The starting design is a nanobody of 116 residues, modelled against the THUMP domain of ribosomal RNA large subunit methyltransferase K/L from Buchnera aphidicola subsp. Acyrthosiphon pisum.

Starting nanobody: QVQLQESGGGLVQPGGSLRLSCAASGDVSRIRMVGWYRQSPGKQRELVATITDSGITDHVYSVKGRFTISRENAKNAWYLQMNSLKPEDTGVYYCHAYIRRSGESWGQGTQVTVSS

Target: LLYKSLMWSRIASRIYLCIKIFTINNIDDLYDHVYSINWTEIFHIHNTFLVNFKGTNNFIRNSLFGALVTKDAIIDQFQNKYASRPNVNLIEPDIRIKLVLLNNNILHIMLDL

Numbering runs sequentially along each chain, not by an antibody scheme. All structures are computed, and every binding outcome is a prediction from a modelled interface rather than a measurement.

The nanobody sits along a target helix, covering the hydrophobic L64, F65, L68 and V69 with M33 from CDR1 and H96, Y98 and E104 from CDR3. Further along, the target's D72 accepts a hydrogen bond from Y98 and pairs with R32, while its D76 forms salt bridges with R100 and R101. Framework residue L47 rests on the target's loop residue N62. The binder's R32 and R45 lie near like charges, the target's K71 and R61 respectively.

## Variant 1: M33F/Y98N

M33F/Y98N is predicted to be severely damaging. Both original residues cover the target's F65 and L68, and the variant has no reliable pose. Phenylalanine is more rigid than methionine and asparagine much smaller than tyrosine, so either could spoil the packing.

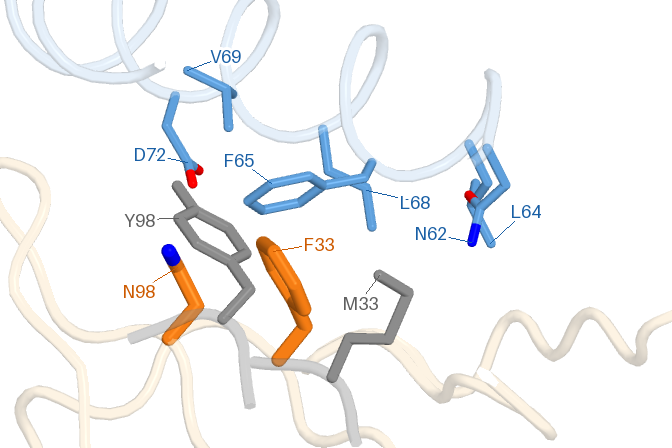
M33F/Y98N near the target's L64, F65, L68 and D72, with old side chains in gray, new ones in orange and target residues in blue. Dashes in these pictures mark polar contacts in a single prediction; the text counts only contacts that most of the models share.

## Variant 2: R101N

With R101N, predicted binding is reduced. Arginine forms a salt bridge with the target's D76, whereas the asparagine variant cannot be placed confidently. A shorter, neutral side chain probably cannot replace that charge pairing.

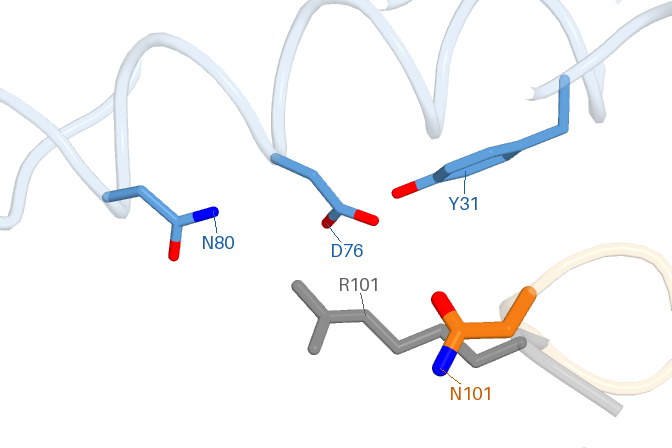
R101N beside the target's Y31, D76 and N80.

## Variant 3: D53S

D53S makes a much poorer predicted binder. This CDR2 aspartate has no consistent contact with the target, yet the pose becomes uncertain without it. The contacts do not explain the loss.

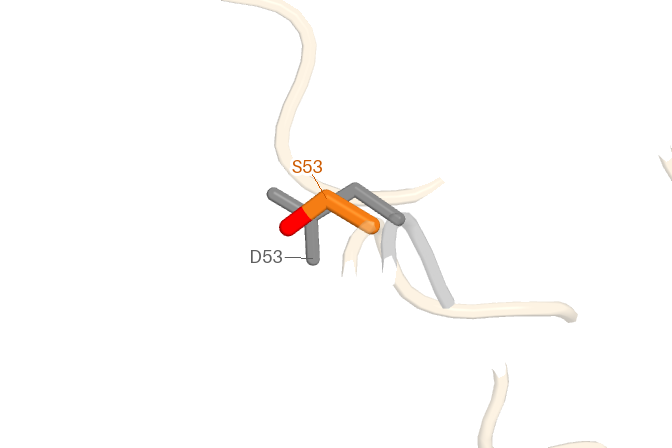
D53S, with no target residue close enough to draw.

## Variant 4: M33L/R100H

The modelled interface improves with M33L/R100H, which becomes the parent sequence. Leucine covers the target's L64, F65 and L68 as methionine does, perhaps at a lower cost in flexibility. Histidine still lies against the target's D72 and trades the salt bridge to D76 for a hydrogen bond. Neither edit can be credited alone, but position 100 apparently does not need arginine.

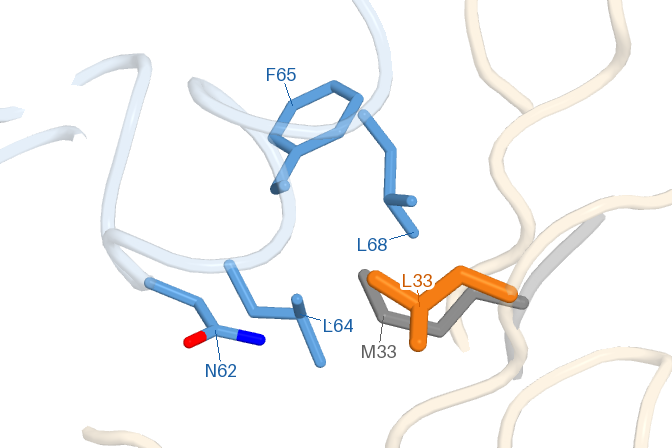
M33L among the target's N62, L64, F65 and L68.

## Variant 5: Y98A/R101M

Y98A/R101M is far inferior by the score. Alanine removes the ring that spans the target's F65, L68, V69 and D72, and methionine removes the charge facing D76. No dependable pose emerges, and both losses may contribute.

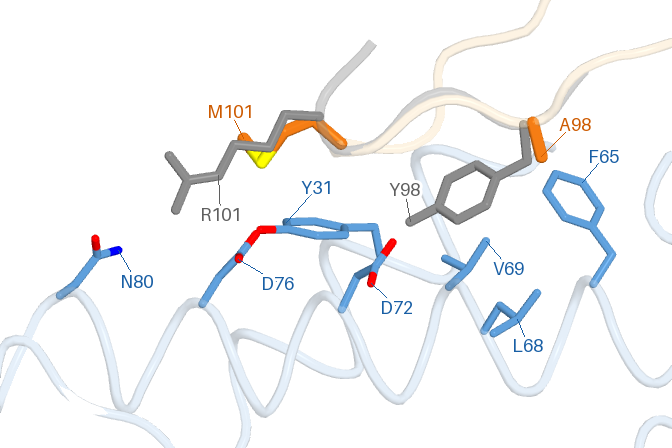
Y98A/R101M with the target's F65, L68, V69, D72 and D76.

## Variant 6: L33V

Predicted binding falls sharply with L33V. Leucine's contacts with the target's L64, F65 and L68 give way to an unsettled pose. Valine is shorter and branches nearer the backbone, suggesting that this site needs reach as well as hydrophobicity.

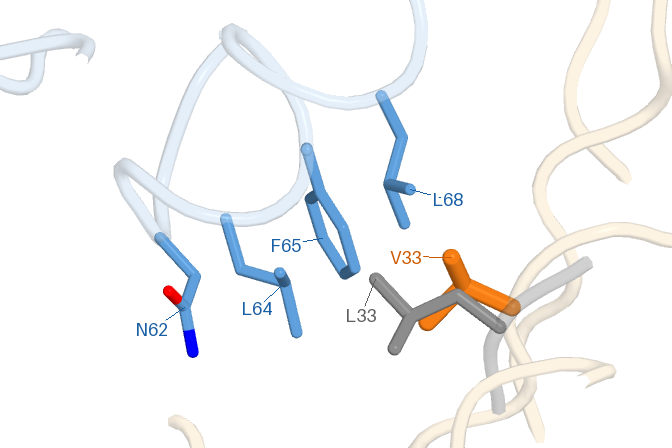
L33V facing the target's L64, F65 and L68.

## Variant 7: L33S/Y98H

The modelled interface deteriorates badly with L33S/Y98H. Both edits put smaller, more polar groups where the parent covers the target's F65 and L68. That could leave the patch poorly buried, though the pose is too uncertain to show it.

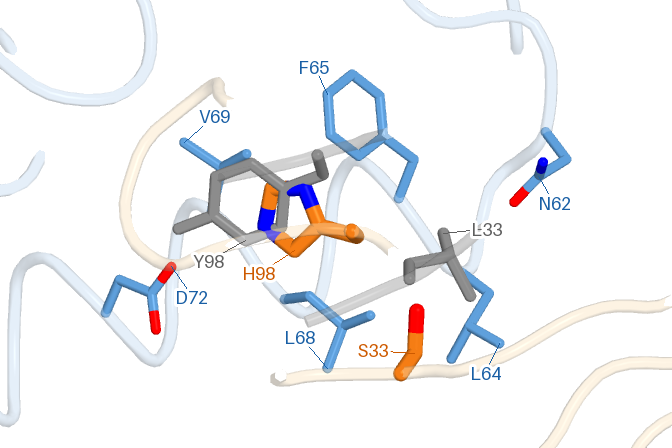
L33S/Y98H near the target's L64, F65, L68, V69 and D72.

## Variant 8: L33Q

L33Q is predicted to be highly damaging, and it yields no trustworthy pose. Glutamine has enough length but brings an amide to the target's L64, F65 and L68. Together with the valine result, this suggests that position 33 must be both long enough and nonpolar.

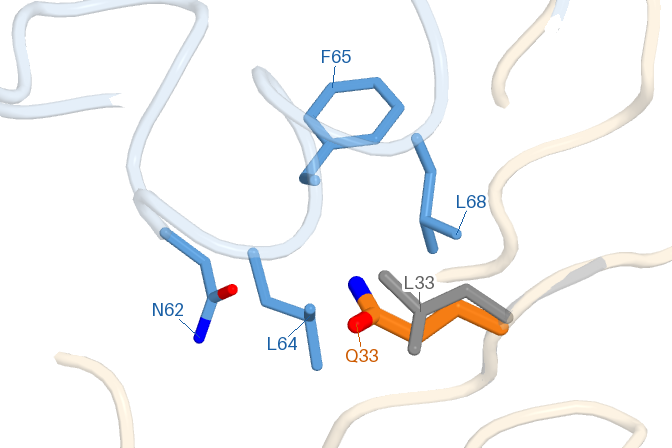
L33Q beside the target's L64, F65 and L68.

## Variant 9: E104D

E104D is predicted to be advantageous and joins the parent sequence. This CDR3 residue touches the target's F65 before and after, and it keeps its charge. The shorter side chain may sit more comfortably, but the contacts do not reveal why.

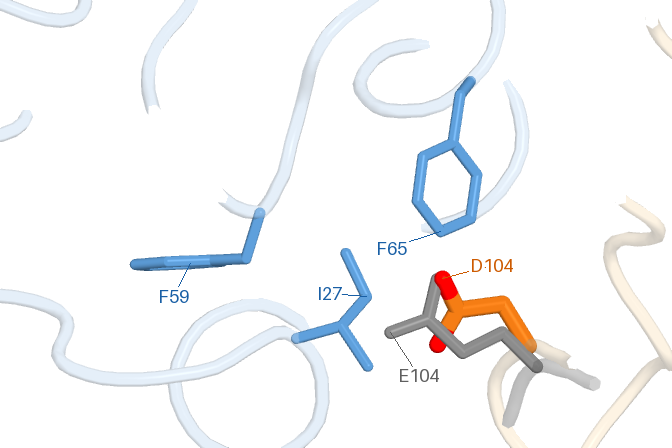
E104D near the target's I27, F59 and F65.

## Variant 10: T50H/I56T

T50H/I56T gives a better predicted binder, and both CDR2 edits are carried forward. Threonine at 50 only grazes the target's N62 and L64, whereas histidine hydrogen-bonds to N62 and rests against L64. A polar ring suits this border between polar and hydrophobic surface. Position 56 makes no lasting contact either way, so H50 is the likelier contributor, although it is not tested alone.

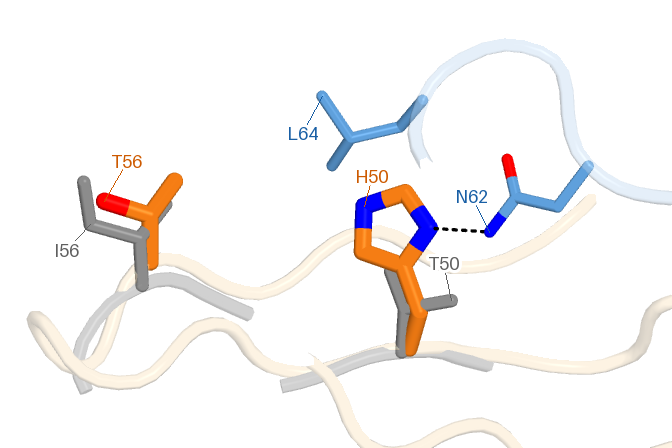
T50H/I56T with the target's N62 and L64.

## Variant 11: Y98R

Y98R greatly reduces predicted binding and leaves the pose unresolved. Arginine could in principle pair with the target's D72, but tyrosine already hydrogen-bonds there while covering F65, L68 and V69. This single edit suggests that a charge cannot make up for the aromatic packing.

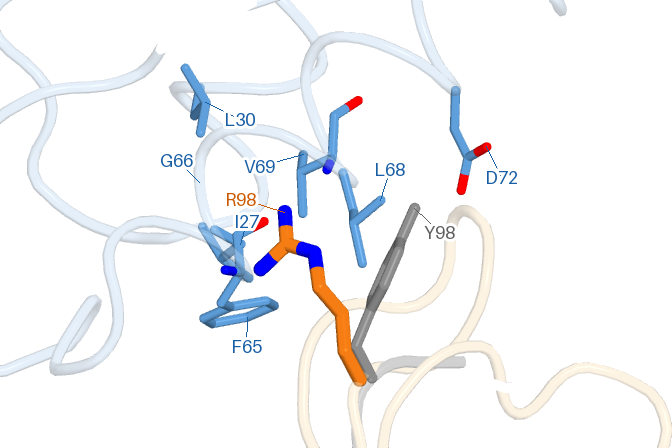
Y98R laid onto the earlier design's pose, near the target's F65, L68, V69 and D72.

## Variant 12: R101S/D104F

R101S/D104F is a far poorer predicted binder, with no convincing placement. Serine gives up the salt bridge to the target's D76, and phenylalanine adds bulk where aspartate meets F65. The earlier R101N result makes the lost charge a suspect, but the ring's effect remains unknown.

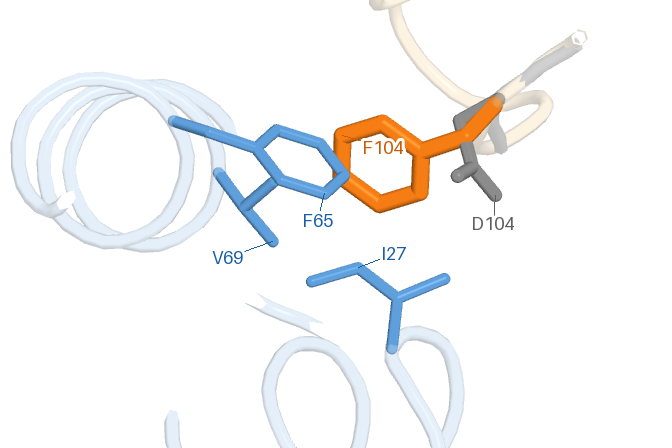
D104F laid onto the earlier design's pose, beside the target's I27, F65 and V69.

## Variant 13: L33Y/H100Y

By the score, L33Y/H100Y is greatly inferior. Y33 keeps the target's F65 and L68 but loses L64, perhaps because the ring fits less well than leucine. Y100 retains the D72 contact and the hydrogen bond to D76, and also lies against D76. The visible loss is at 33, though either edit may be responsible.

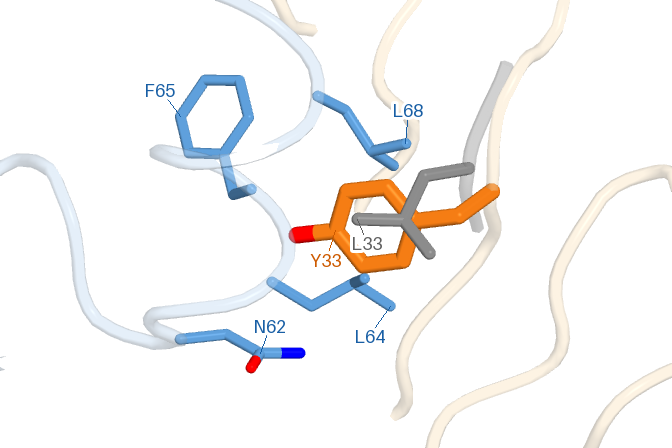
L33Y near the target's L64, F65 and L68.

## Variant 14: H50V/H100Y

H50V/H100Y makes the modelled interface deteriorate steeply. V50 touches the target's N62 but loses the hydrogen bond and the L64 contact, while Y100 again meets D72 and D76. Elsewhere, the binder's T52 gains the target's L68, R45 leaves R61, and D104 moves from F65 to I27. These changes suggest a shifted pose, which cannot be assigned to one edit.

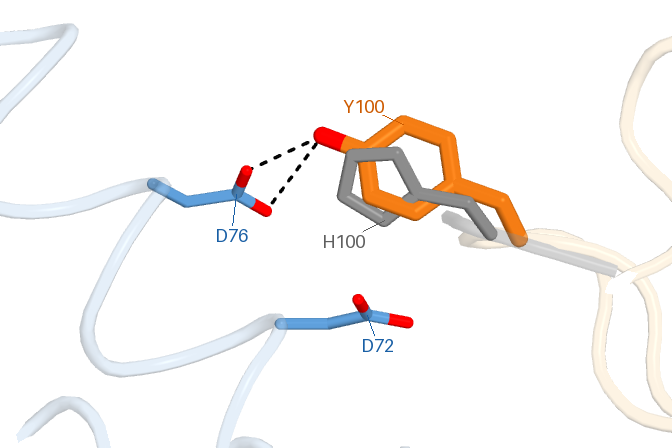
H100Y beside the target's D72 and D76.

## Variant 15: Y98S/H100Y

Predicted binding is much reduced with Y98S/H100Y, and the model finds no firm pose. Serine is probably too small to cover the target's F65, L68 and V69. A tyrosine at 100, where histidine meets D72 and D76, does not compensate and may carry its own cost.

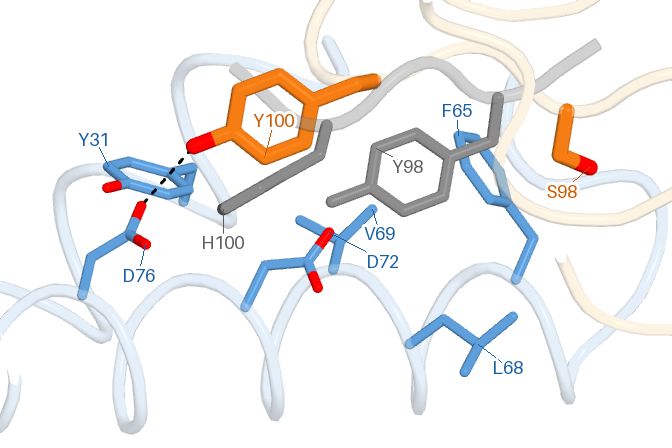
Y98S/H100Y with the target's F65, L68, V69, D72 and D76.

## Variant 16: H50Y/D104F

H50Y/D104F is predicted to be very damaging. Larger rings replace the histidine at the target's N62 and L64 and the aspartate at F65. Crowding is plausible at either site, but the pose is too doubtful to confirm it.

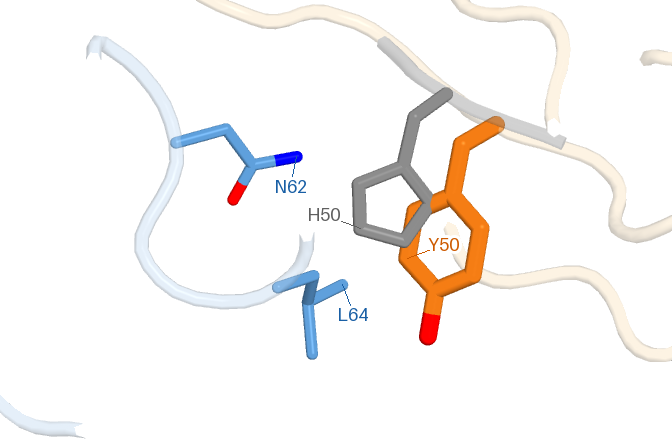
H50Y beside the target's N62 and L64.

## The final design

The best design is variant 10, which carries M33L/T50H/I56T/R100H/E104D. It is a far better predicted binder than the start, and its interface is modelled with confidence.

Final nanobody: QVQLQESGGGLVQPGGSLRLSCAASGDVSRIRLVGWYRQSPGKQRELVAHITDSGTTDHVYSVKGRFTISRENAKNAWYLQMNSLKPEDTGVYYCHAYIHRSGDSWGQGTQVTVSS

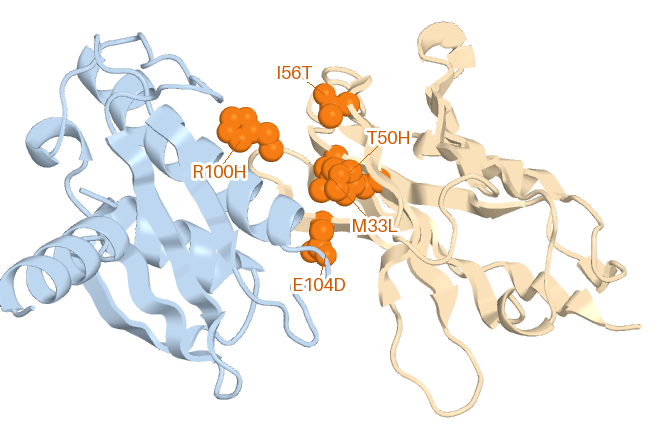
The final complex, with the target in pale blue, the binder in pale orange and the changed side chains as orange spheres.

## What the predictions favor

The predictions favor close coverage of the target's L64, F65, L68 and V69. Binder position 33 suits a nonpolar side chain with reach, such as leucine, and fares badly with valine or glutamine. Position 98 favors tyrosine, which combines packing with a hydrogen bond to the target's D72, and every variant replacing it scores far lower. The binder's H96 and D104 flank F65, with aspartate preferred to glutamate at 104.

Polar partners surround that core. The target's D72 pairs with R32, and its D76 takes a salt bridge from R101 and a hydrogen bond from H100. At the other end, the binder's H50 hydrogen-bonds to the target's N62, while framework residues Y37, R45 and L47 cover R61 and N62.

The predictions argue against neutralizing the binder's R101 or replacing D53 with serine, even though D53 has no steady contact. Phenylalanine or tyrosine at 33, 50, 100 or 104 appears only in variants with much weaker predicted binding, but always beside a second edit, so that warning is less certain.